# Nanobody variants against a PHP domain protein

The target is a PHP domain protein from Eubacteriales.

Target sequence: MEFFADYHTHTVYSDGGGTIEENARAAKEKGLEVLGITDHGPANIGVGVKNADTYLEIKEEIEAVRLKIPELKILCGAEANITGLDGAIDIPDNIVRKLDFLIVGLHPFVWGKSPADFLSIVAGNQLAPVSQSIREKVKVNNTKALIECIYKHKVFCISHPGLKMPVDIEELSRHCAARDTALEINTGHKYNKHELVVKALPAGVNFVVNSDAHFPDTVGRLLDGRLVLDRFNVPVDRVTNAR

Starting nanobody (VHH), numbered sequentially along the chain: DVQLVESGGGLVQAGGSLRLSCAASGFTLSDYDMYWGRQAPGKGREWVSGISKSSRNTAYASSVKGRFTISRDNAKNTLYLQMNNLKPEDTALYYCVKLLGSTLTLRDKGAIDFYWGQGTQVTVSS

Computed backbone of the complex, before any changes:
């Protein structure tokens, strides 16, 4: 299978090292047809965009870059953060409606929408390795938060599910399949992608392979995702960005 | 029934000017990013200029920047290219180009494709 898109990249607007134009030129050099610009939401401590209105600036810059590279579809998205156990995210609805698509993820260092949510997300996930009882409670809460989110919003994919944040992949996959939300196979991080695929495949959920590029030279580096998908004989029609 | 009809080409001396027009029909011009492309003899097609649907952004190939100006008149559903200080290397068939499909969205999977008009010949003599 061949990938025609990379929907998950970062720029200098959050914690990436390149501009939108630099990422776009790298995508074109790799032969991609579609590129997503998905900088971190503002609640991501130390690395998020300045505020939610930053996505309006990103959208305008994409418009200018698109004219320079007409053959490349450049989409304005966001990597939104879960900020509460009720599935709340750090991008208000009026901004979400102006995006081309939304990626949602669990990140360990995020301002919660309340002090209680902050403690549940940050402290709970930091303590999960200490106790099996805590790990199981955190897994239930993380999974519930993601499921609540995908029923509140049209979510394109869940970013790197299972990376450092325990999640019930089998349960999440059933709800993602029902909501037409993909599970990301992320090539920018080392984690158990085999377990993700094995647990998700029976639910009929789709996968998407993204780089999570923080520099232009890593845009479109999707080989590790292809290797995992080939190993488990995942059909090409179960992969959103493959043909 | 999308149609793009280019006009305003011709023979011109180096240093001269031409204004190309593109009459669009079958769609509303202001809903789309629009482009000029060209093809010189024995060469592939290349992008010359683009204008966003909002008209807030324009882009130019480095070889024409400062000499060419893209514009549109949405009331006339017409795209323009003002070409000044023409050079022999500007000799080409010039095309008005529209994006195929409705918009650049996640729902439009696959490669971007373009509708190219029939073109208007520009010949610049030395």
């Amino acid at each position: 299978m061949e990938f025609f898109a990379d929907y998950h990249t970062h720029t200098v607007y959050s914690d990436g090292g390149g501009t939108i134009e630099e990422n776009a030129r790298a995508a074109k050099e790799k032969g991609l047809e579609v590129l997503g610009i998905t900088d971190h939401g503002p609640a991501n401590i130390g690395v998020g965009v300045k505020n939610a209105d930053t996505y309006l600036e990103i959208k305008e810059e994409i418009e200018a870059v698109r004219l320079k590279i007409p053959e490349l579809k450049i989409l304005c998205g966001a990597e939104a953060n879960i900020t509460g156990l009720d599935g709340a995210i750090d991008i208000p609805d009026n901004i979400v409606r102006k995006l081309d698509f939304l990626i949602v993820g669990l990140h360990p260092f995020v301002w919660g929408k309340s002090p209680a949510d902050f403690l549940s997300i940050v402290a709970g996930n930091q303590l999960a390795p200490v106790s099996q009882s805590i790990r199981e409670k955190v897994k239930v809460n993380n999974t519930k938060a993601l499921i609540e989110c995908i029923y509140k919003h049209k979510v394109f994919c869940i970013s790197h599910p299972g990376l450092k944040m325990p999640v019930d992949i089998e349960e999440l996959s059933r709800h993602c399949a029902a909501r037409d939300t993909a599970l990301e196979i992320n090539t920018g991080h080392k984690y158990n992608k085999h377990e993700l695929v094995v647990k998700a495949l029976p639910a009929g959920v789709n996968f998407v392979v993204n780089s999570d590029a923080h520099f232009p030279d890593t845009v479109g580096r999707l080989l590790d995702g292809r290797l995992v998908l080939d190993r488990f004989n995942v059909p090409v029609d179960r992969v959103t960005n493959a043909r | 029934d999308v149609q793009l009809v280019e006009s305003g080409g011709g023979l011109v001396q180096a240093g001269g000017s031409l204004r190309l027009s593109c009459a669009a029909s079958g769609f509303t011009l202001s809903d789309y990013d629009m482009y000029w492309g060209r093809q010189a003899p024995g060469k592939g097609r290349e992008w010359v200029s683009g204008i966003s649907k909002s008209s807030r952004n324009t882009a130019y190939a480095s070889s024409v920047k400062g000499r060419f100006t893209i514009s549109r008149d949405n009331a006339k559903n017409t795209l323009y290219l003002q070409m000044n200080n023409l050079k022999p290397e500007d000799t080409a068939l010039y095309y008005c180009v529209k994006l195929l499909g409705s918009t650049l969205t996640l729902r439009d999977k696959g490669a971007i494709d373009f509708y190219w008009g029939q073109g208007t010949q520009v010949t610049v003599s030395s």

Every structure and effect reported here comes from computational prediction, and none has been measured.

## L106V

Leu106, in the binder's CDR3, rests on a hydrophobic patch formed by the target's Tyr7, Leu75, Phe101 and Phe156. Adding L106V to the binder should make binding tighter than in the starting design, and this candidate becomes the reference, the design against which subsequent changes are compared.

Valine covers the same patch, and the binder's Lys109 gains a contact with the target's Phe4. The shorter, beta-branched side chain may let the loop settle more closely while keeping the patch covered.

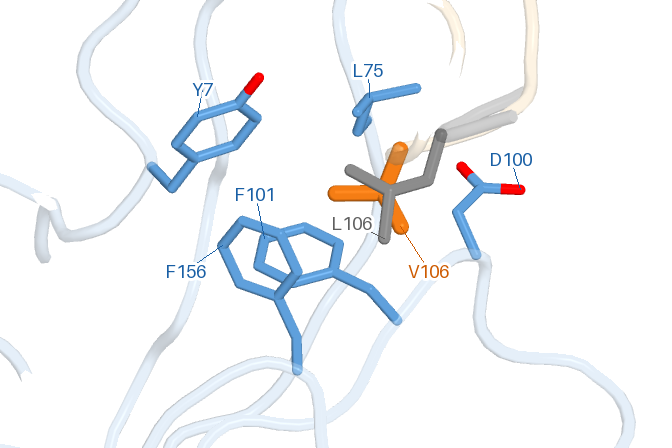
L106V is shown with the target's Tyr7, Leu75, Asp100, Phe101 and Phe156, with the old side chain in gray, the new one in orange and target residues in blue. In every panel, a dashed line is a polar contact in that particular model; only those that persist from model to model count as bonds in the text.

## T103Y

The binder's Thr103, also in CDR3, has no consistent contact with the target. With T103Y, the complex is predicted to stay about as stable as before, and the reference is kept.

The tyrosine finds no partner either, which probably explains why its bulk matters little. In CDR2, Ser52 and Asn57 lose their hydrogen bonds to the target's Glu63 without an evident cost.

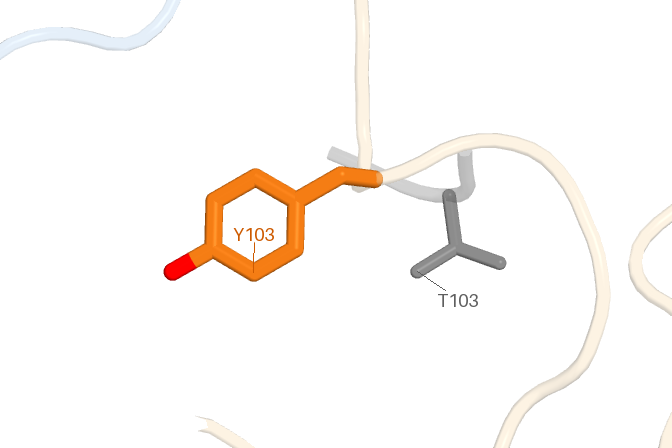
T103Y is shown with the old binder laid onto the new pose and no target residue near enough to draw.

## L104P

Leu104 of CDR3 lies against the target's Arg66. Against the reference, the L104P candidate loses heavily on predicted affinity and is dropped.

The proline moves onto the target's Tyr7, Leu75, Phe101 and Phe156, while the binder's Val106 leaves Tyr7 and meets the target's Asp180. The binder's Ser102 gains a backbone hydrogen bond to the target's Lys73, but Ser52 and Asn57 lose their bonds to Glu63, and the binder's Lys53 approaches the like-charged Lys59 of the target. Proline's constrained backbone probably reshapes the loop and displaces the residue that suits the patch.

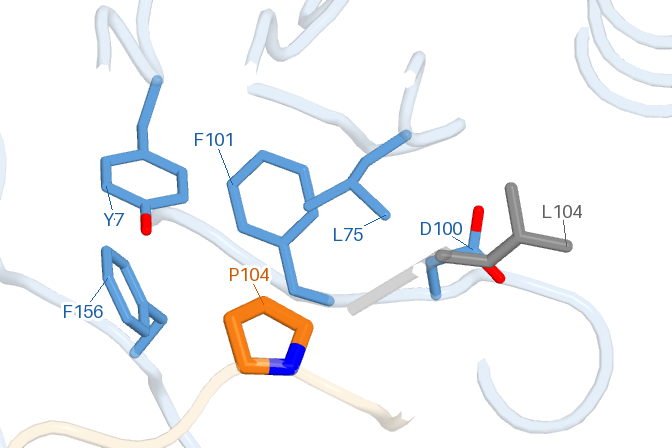
L104P is shown with the target's Tyr7, Leu75, Asp100, Phe101 and Phe156, with the old binder laid onto the new pose.

## G110N

Gly110 of CDR3 forms a backbone hydrogen bond with the target's Lys73. Predicted affinity is greatly diminished by G110N, so the reference stands.

The asparagine lacks that bond and only grazes the target's Arg243. The binder's Leu104 shifts onto the hydrophobic patch as Val106 loses Tyr7, and its Asp33 and Trp47 stop packing against the target's Leu67 and Glu71, respectively. Glycine tolerates backbone angles and tight spaces that other residues do not, and the loop may depend on that freedom here.

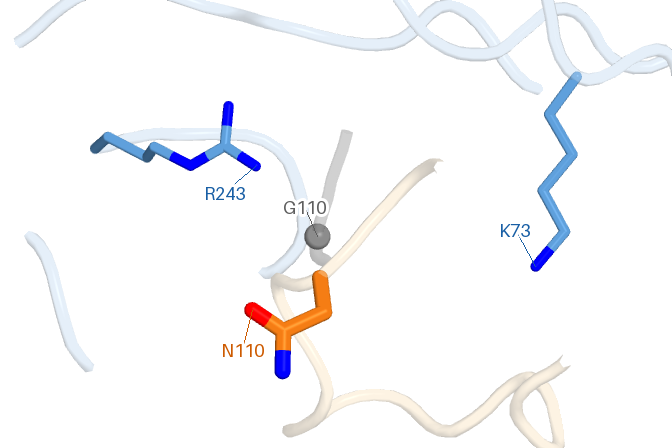
G110N is shown with the target's Lys73 and Arg243.

## Y35N/S52D/G110E/F114H

The binder's Tyr35, in CDR1, lies against the target's Leu67 and Pro70, and Phe114, in CDR3, also meets Pro70. Its Ser52 hydrogen-bonds to the target's Glu63, and Gly110 to Lys73. In the Y35N/S52D/G110E/F114H candidate, the binder's modelled hold on the target is far weaker, and the changes are discarded.

The prediction yields no reliable binding arrangement. Possible causes include smaller, more polar side chains at Pro70, an acid beside Glu63 and the loss of the glycine, but their effects cannot be separated.

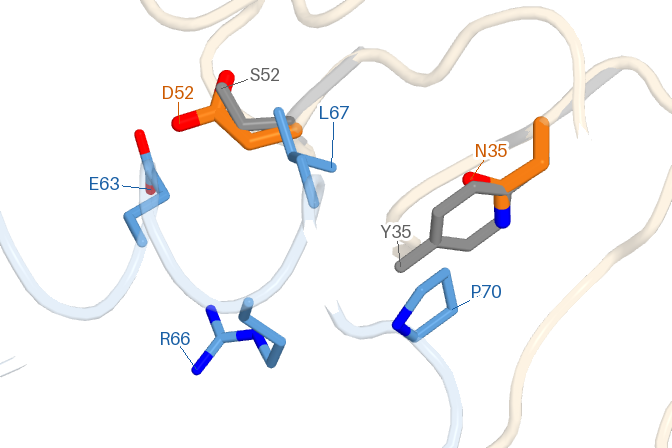
Y35N and S52D are shown with the target's Glu63, Arg66, Leu67 and Pro70, with the candidate laid onto the earlier design's pose.

## D33H/G50R/V106S/F114W

The binder's Asp33, in CDR1, rests on the target's Leu67, which Gly50 of CDR2 only brushes. Val106 covers the hydrophobic patch, and Phe114 meets the target's Pro70. For D33H/G50R/V106S/F114W, the predicted outcome is a large loss of affinity, and the reference is unchanged.

Again the model cannot place the binder with confidence. Serine is a poor chemical match for the patch, and arginine may crowd Leu67, although no single change can be held responsible.

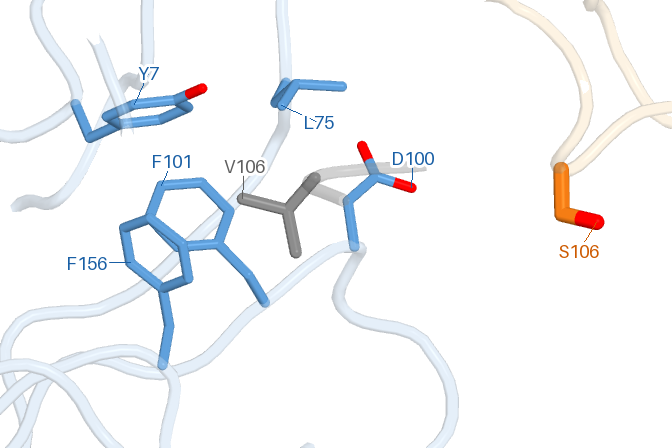
V106S is shown with the target's Tyr7, Leu75, Asp100, Phe101 and Phe156, with the candidate laid onto the earlier design's pose.

## L104S

This change returns to the binder's Leu104, which lies against the target's Arg66. Adding L104S should make binding little different, and it is not adopted.

Serine makes only glancing contact with the target's Lys73, Leu75 and Asp100. The binder's Thr103 takes over the packing against Arg66, while Ser102 and Thr105 gain backbone hydrogen bonds to Lys73. The leucine side chain thus appears dispensable, which suggests that L104P acts through its backbone constraint.

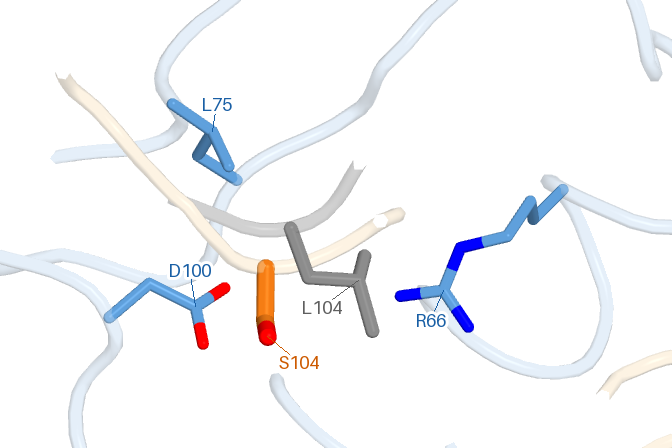
L104S is shown with the target's Arg66, Leu75 and Asp100.

## I112P

Ile112 of CDR3 contacts the target's Glu71 and Lys73. Owing to I112P, the modelled complex strengthens, and this candidate, which also carries L106V, becomes the reference.

Proline keeps those contacts and also reaches the target's Leu72. The binder's Thr105 and Ala111 gain backbone hydrogen bonds to the target's Lys73 and Glu33, respectively, although framework residue Trp47 no longer packs against Glu71. At this position the ring plausibly stiffens the loop in a shape that already fits the target.

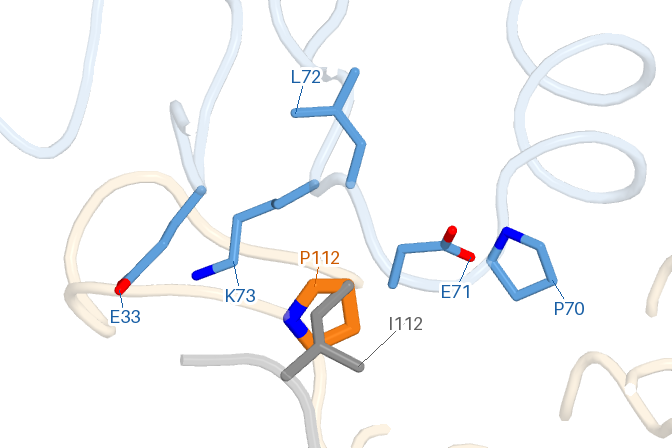
I112P is shown with the target's Glu33, Pro70, Glu71, Leu72 and Lys73.

## S102A

In the reference, Ser102 of CDR3 makes no lasting contact with the target. The S102A candidate roughly ties with the reference on predicted affinity and is not carried forward.

Alanine likewise stays clear of the target, so the serine hydroxyl seems to contribute little.

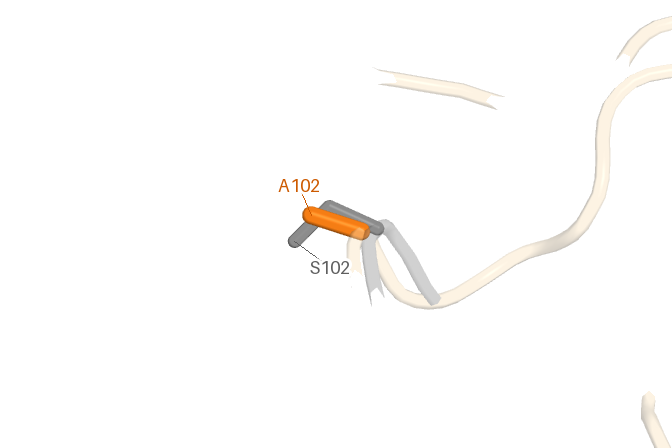
S102A is shown with no target residue near enough to draw.

## L99P

The binder's Leu99, near the start of CDR3, also lacks a regular partner on the target. Predicted affinity is essentially retained with L99P, and the reference stays in place.

The proline forms no consistent contact. The backbone apparently accepts a ring here without disturbing the binding portion of the loop.

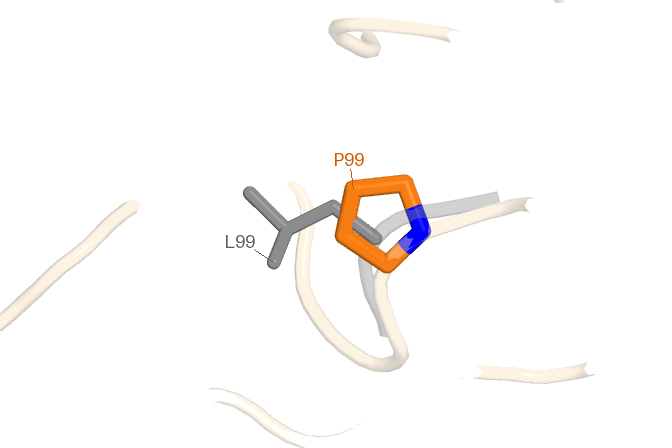
L99P is shown with no target residue close enough to include.

## G50L/S52Y/T103R/G110N

The binder's Gly50 brushes the target's Leu67, and Ser52 hydrogen-bonds to Glu63. Thr103 has no steady partner, while the backbone of Gly110 bonds to the target's Lys73. In the G50L/S52Y/T103R/G110N candidate, the binder's computed hold is far weaker, and none of the changes is kept.

No dependable pose emerges. G110N alone is very unfavorable in an earlier reference and might suffice to explain this. Added bulk at positions 50 and 52 may also crowd the target helix that carries Glu63 and Leu67.

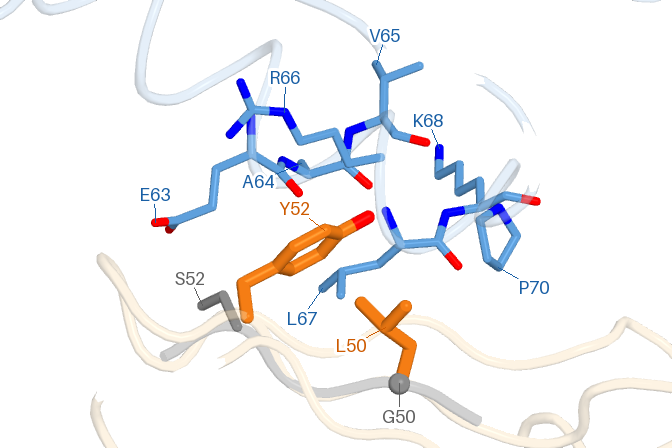
S52Y and G50L are shown with the target's Glu63 through Lys68 and Pro70, with the candidate laid onto the earlier design's pose.

## D33A

The binder's Asp33 sits against the target's Leu67. For D33A, the predicted outcome is a loss of affinity, and the aspartate is retained.

The binder shifts, bringing Ala33 against the target's Glu63. Its Lys53 gains a backbone hydrogen bond to Glu63, and Leu104 moves onto Tyr7 and Leu75. Meanwhile its Trp47 and Asn57 lose hydrogen bonds to the target's Glu71 and Glu60, respectively, and Ala59 leaves Lys68. The aspartate's size or charge may help position the binder along the helix.

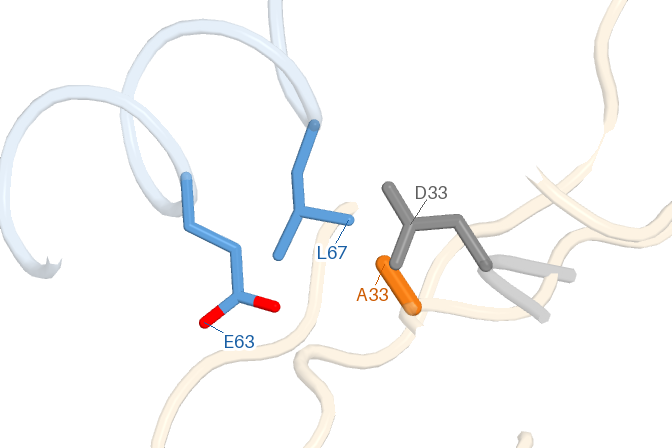
D33A is shown with the target's Glu63 and Leu67.

## S52A/R56Y/A111P/P112A

In CDR2, Ser52 hydrogen-bonds to the target's Glu63 and Arg56 forms a salt bridge with Glu60. In CDR3, Ala111 packs against the target's Glu33 and bonds to it through the backbone, while Pro112 lies on Glu71, Leu72 and Lys73. Adding S52A/R56Y/A111P/P112A should make binding much weaker, so the candidate is set aside.

The pose shifts, with Ala52 only skimming Glu63 and Leu67, and Tyr56 finding no stable partner. Pro111 still meets the target's Glu33 but, lacking an amide hydrogen, loses the bond, and Ala112 misses Leu72. The hydrogen bonds from the binder's Asn57 to Glu60 and from Thr105 to Lys73 also disappear. Lost polar contacts in both loops probably contribute, in unknown proportions.

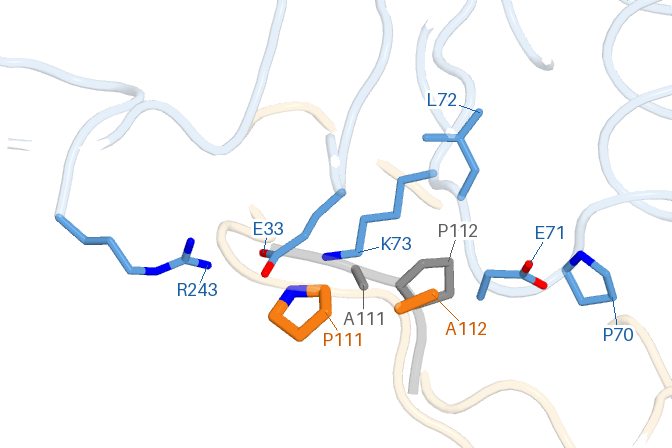
P112A and A111P are shown with the target's Glu33, Pro70, Glu71, Leu72, Lys73 and Arg243.

## D33E/N57H/T105S/V106I

The binder's Asp33 rests on the target's Leu67, and Asn57 hydrogen-bonds to Glu60 and Glu63 while touching Ala64. The backbone of Thr105 bonds to the target's Lys73, and Val106 covers the hydrophobic patch. Owing to D33E/N57H/T105S/V106I, the complex is predicted to strengthen, and this candidate becomes the reference.

The binder's longer Glu33 keeps Leu67 and reaches the target's Arg66 to form a salt bridge. His57 bonds to Glu60 and packs against Glu60, Glu63 and Ala64, while Ser105 and Ile106 preserve their predecessors' contacts. The binder's Tyr35 also gains a hydrogen bond to Arg66, and Arg56 a salt bridge with Glu63. Better charge pairing along the helix is a plausible explanation, but this comparison isolates none of the changes.

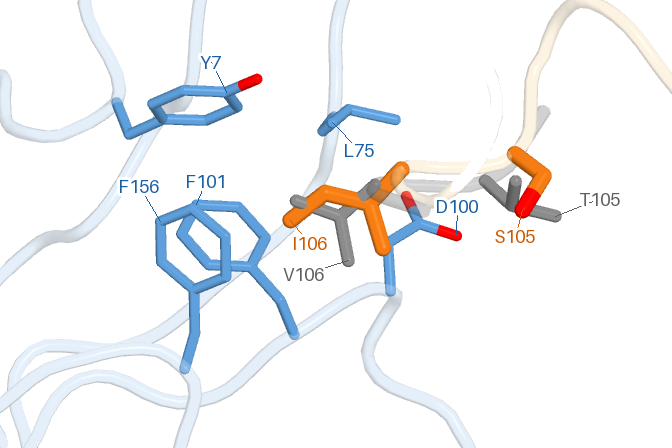
V106I and T105S are shown with the target's Tyr7, Leu75, Asp100, Phe101 and Phe156.

## S52R

The binder's Ser52 sits against the target's Glu63 and hydrogen-bonds to it. Against the reference, the S52R candidate loses on predicted affinity and is not adopted.

Arginine forms salt bridges with Glu60 and Glu63 and touches Leu67. However, the binder's Arg56 loses its bridge to Glu60, and hydrogen bonds from Ser54 to Glu63 and from Tyr35 to the target's Arg66 are broken. The large side chain seems to compete for partners that its neighbors already engage.

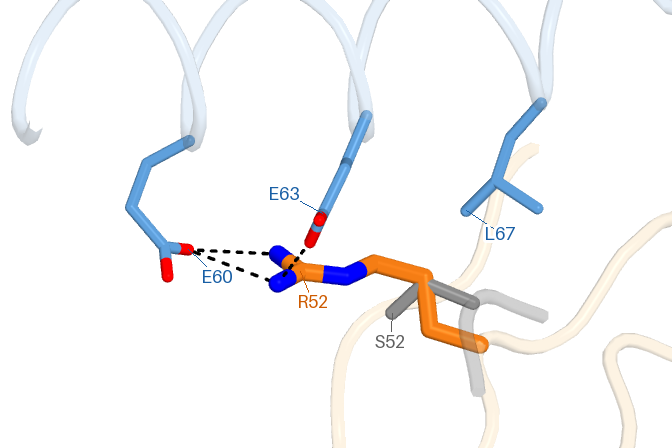
S52R is shown with the target's Glu60, Glu63 and Leu67.

## E33Q

The binder's Glu33 packs against the target's Arg66 and Leu67 and pairs with the charge of Arg66. Predicted affinity is diminished by E33Q, so the glutamate stays.

Glutamine keeps only the Leu67 contact, and the binder's Tyr35 loses its hydrogen bond to Arg66. Because the two side chains are nearly the same size, the negative charge probably matters, perhaps by holding Arg66 within reach of Tyr35.

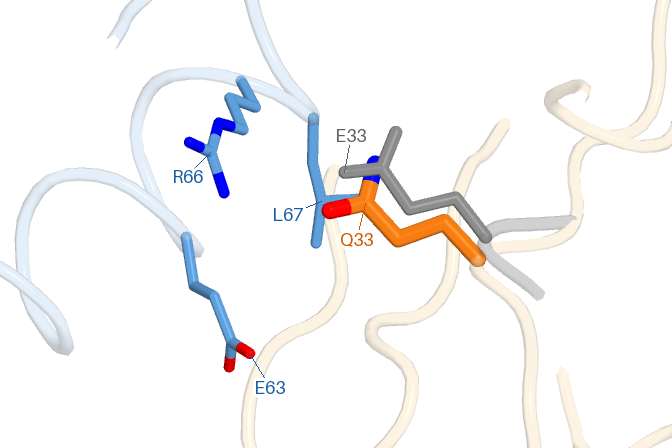
E33Q is shown with the target's Glu63, Arg66 and Leu67.

## T103S

In the current reference, the binder's Thr103 makes a backbone hydrogen bond to the target's Lys73. In the T103S candidate, the binder's predicted hold is about unchanged, and the reference is kept.

Serine preserves the bond, as expected for an interaction that does not use the threonine methyl group.

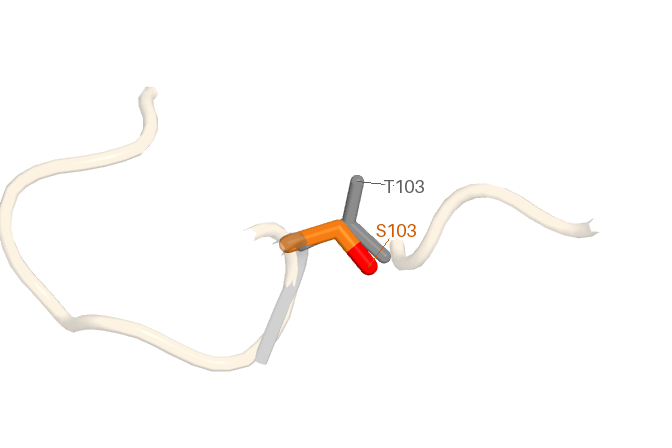
T103S is shown with no target residue near enough to draw.

## Final design and what the predictions favor

The best design overall carries D33E/N57H/T105S/L106I/I112P relative to the start. Its interface is modelled with confidence, and it is predicted to bind far more tightly than the starting nanobody.

Final sequence: DVQLVESGGGLVQAGGSLRLSCAASGFTLSDYEMYWGRQAPGKGREWVSGISKSSRHTAYASSVKGRFTISRDNAKNTLYLQMNNLKPEDTALYYCVKLLGSTLSIRDKGAPDFYWGQGTQVTVSS

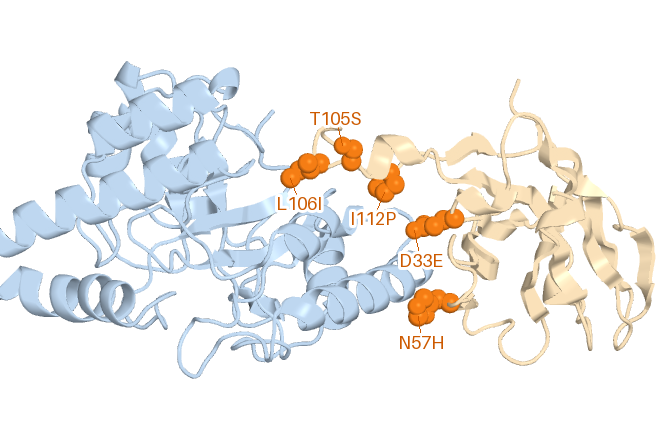
The final complex is shown with the target in pale blue, the binder in pale orange and side chains that differ from the start as orange spheres.

Along the target's helix, the predictions favor matched charges and small hydrogen-bonding groups. The binder's Glu33 and Tyr35 engage Arg66 and cover Leu67, while Ser52, Ser54, Arg56 and His57 address Glu60 and Glu63. The binder's Tyr35, Trp47 and Phe114 supply aromatic surfaces against the target's Pro70.

In CDR3, the predictions favor a beta-branched hydrophobic residue, valine or isoleucine, at position 106 for the target's Tyr7, Leu75, Phe101 and Phe156. They also favor glycine at 110 and proline at 112, in a loop that presents its backbone to the target's Lys73, with the binder's Asp108 adding a salt bridge. The substitutions tried singly at positions 99, 102 and 103 make little difference.

The predictions disfavor a neutral residue at binder position 33, arginine at 52, proline at 104 and replacement of Gly110. They also argue against loop arrangements that bring residue 104 onto the hydrophobic patch, since new contacts there repeatedly come with losses elsewhere and weaker modelled binding.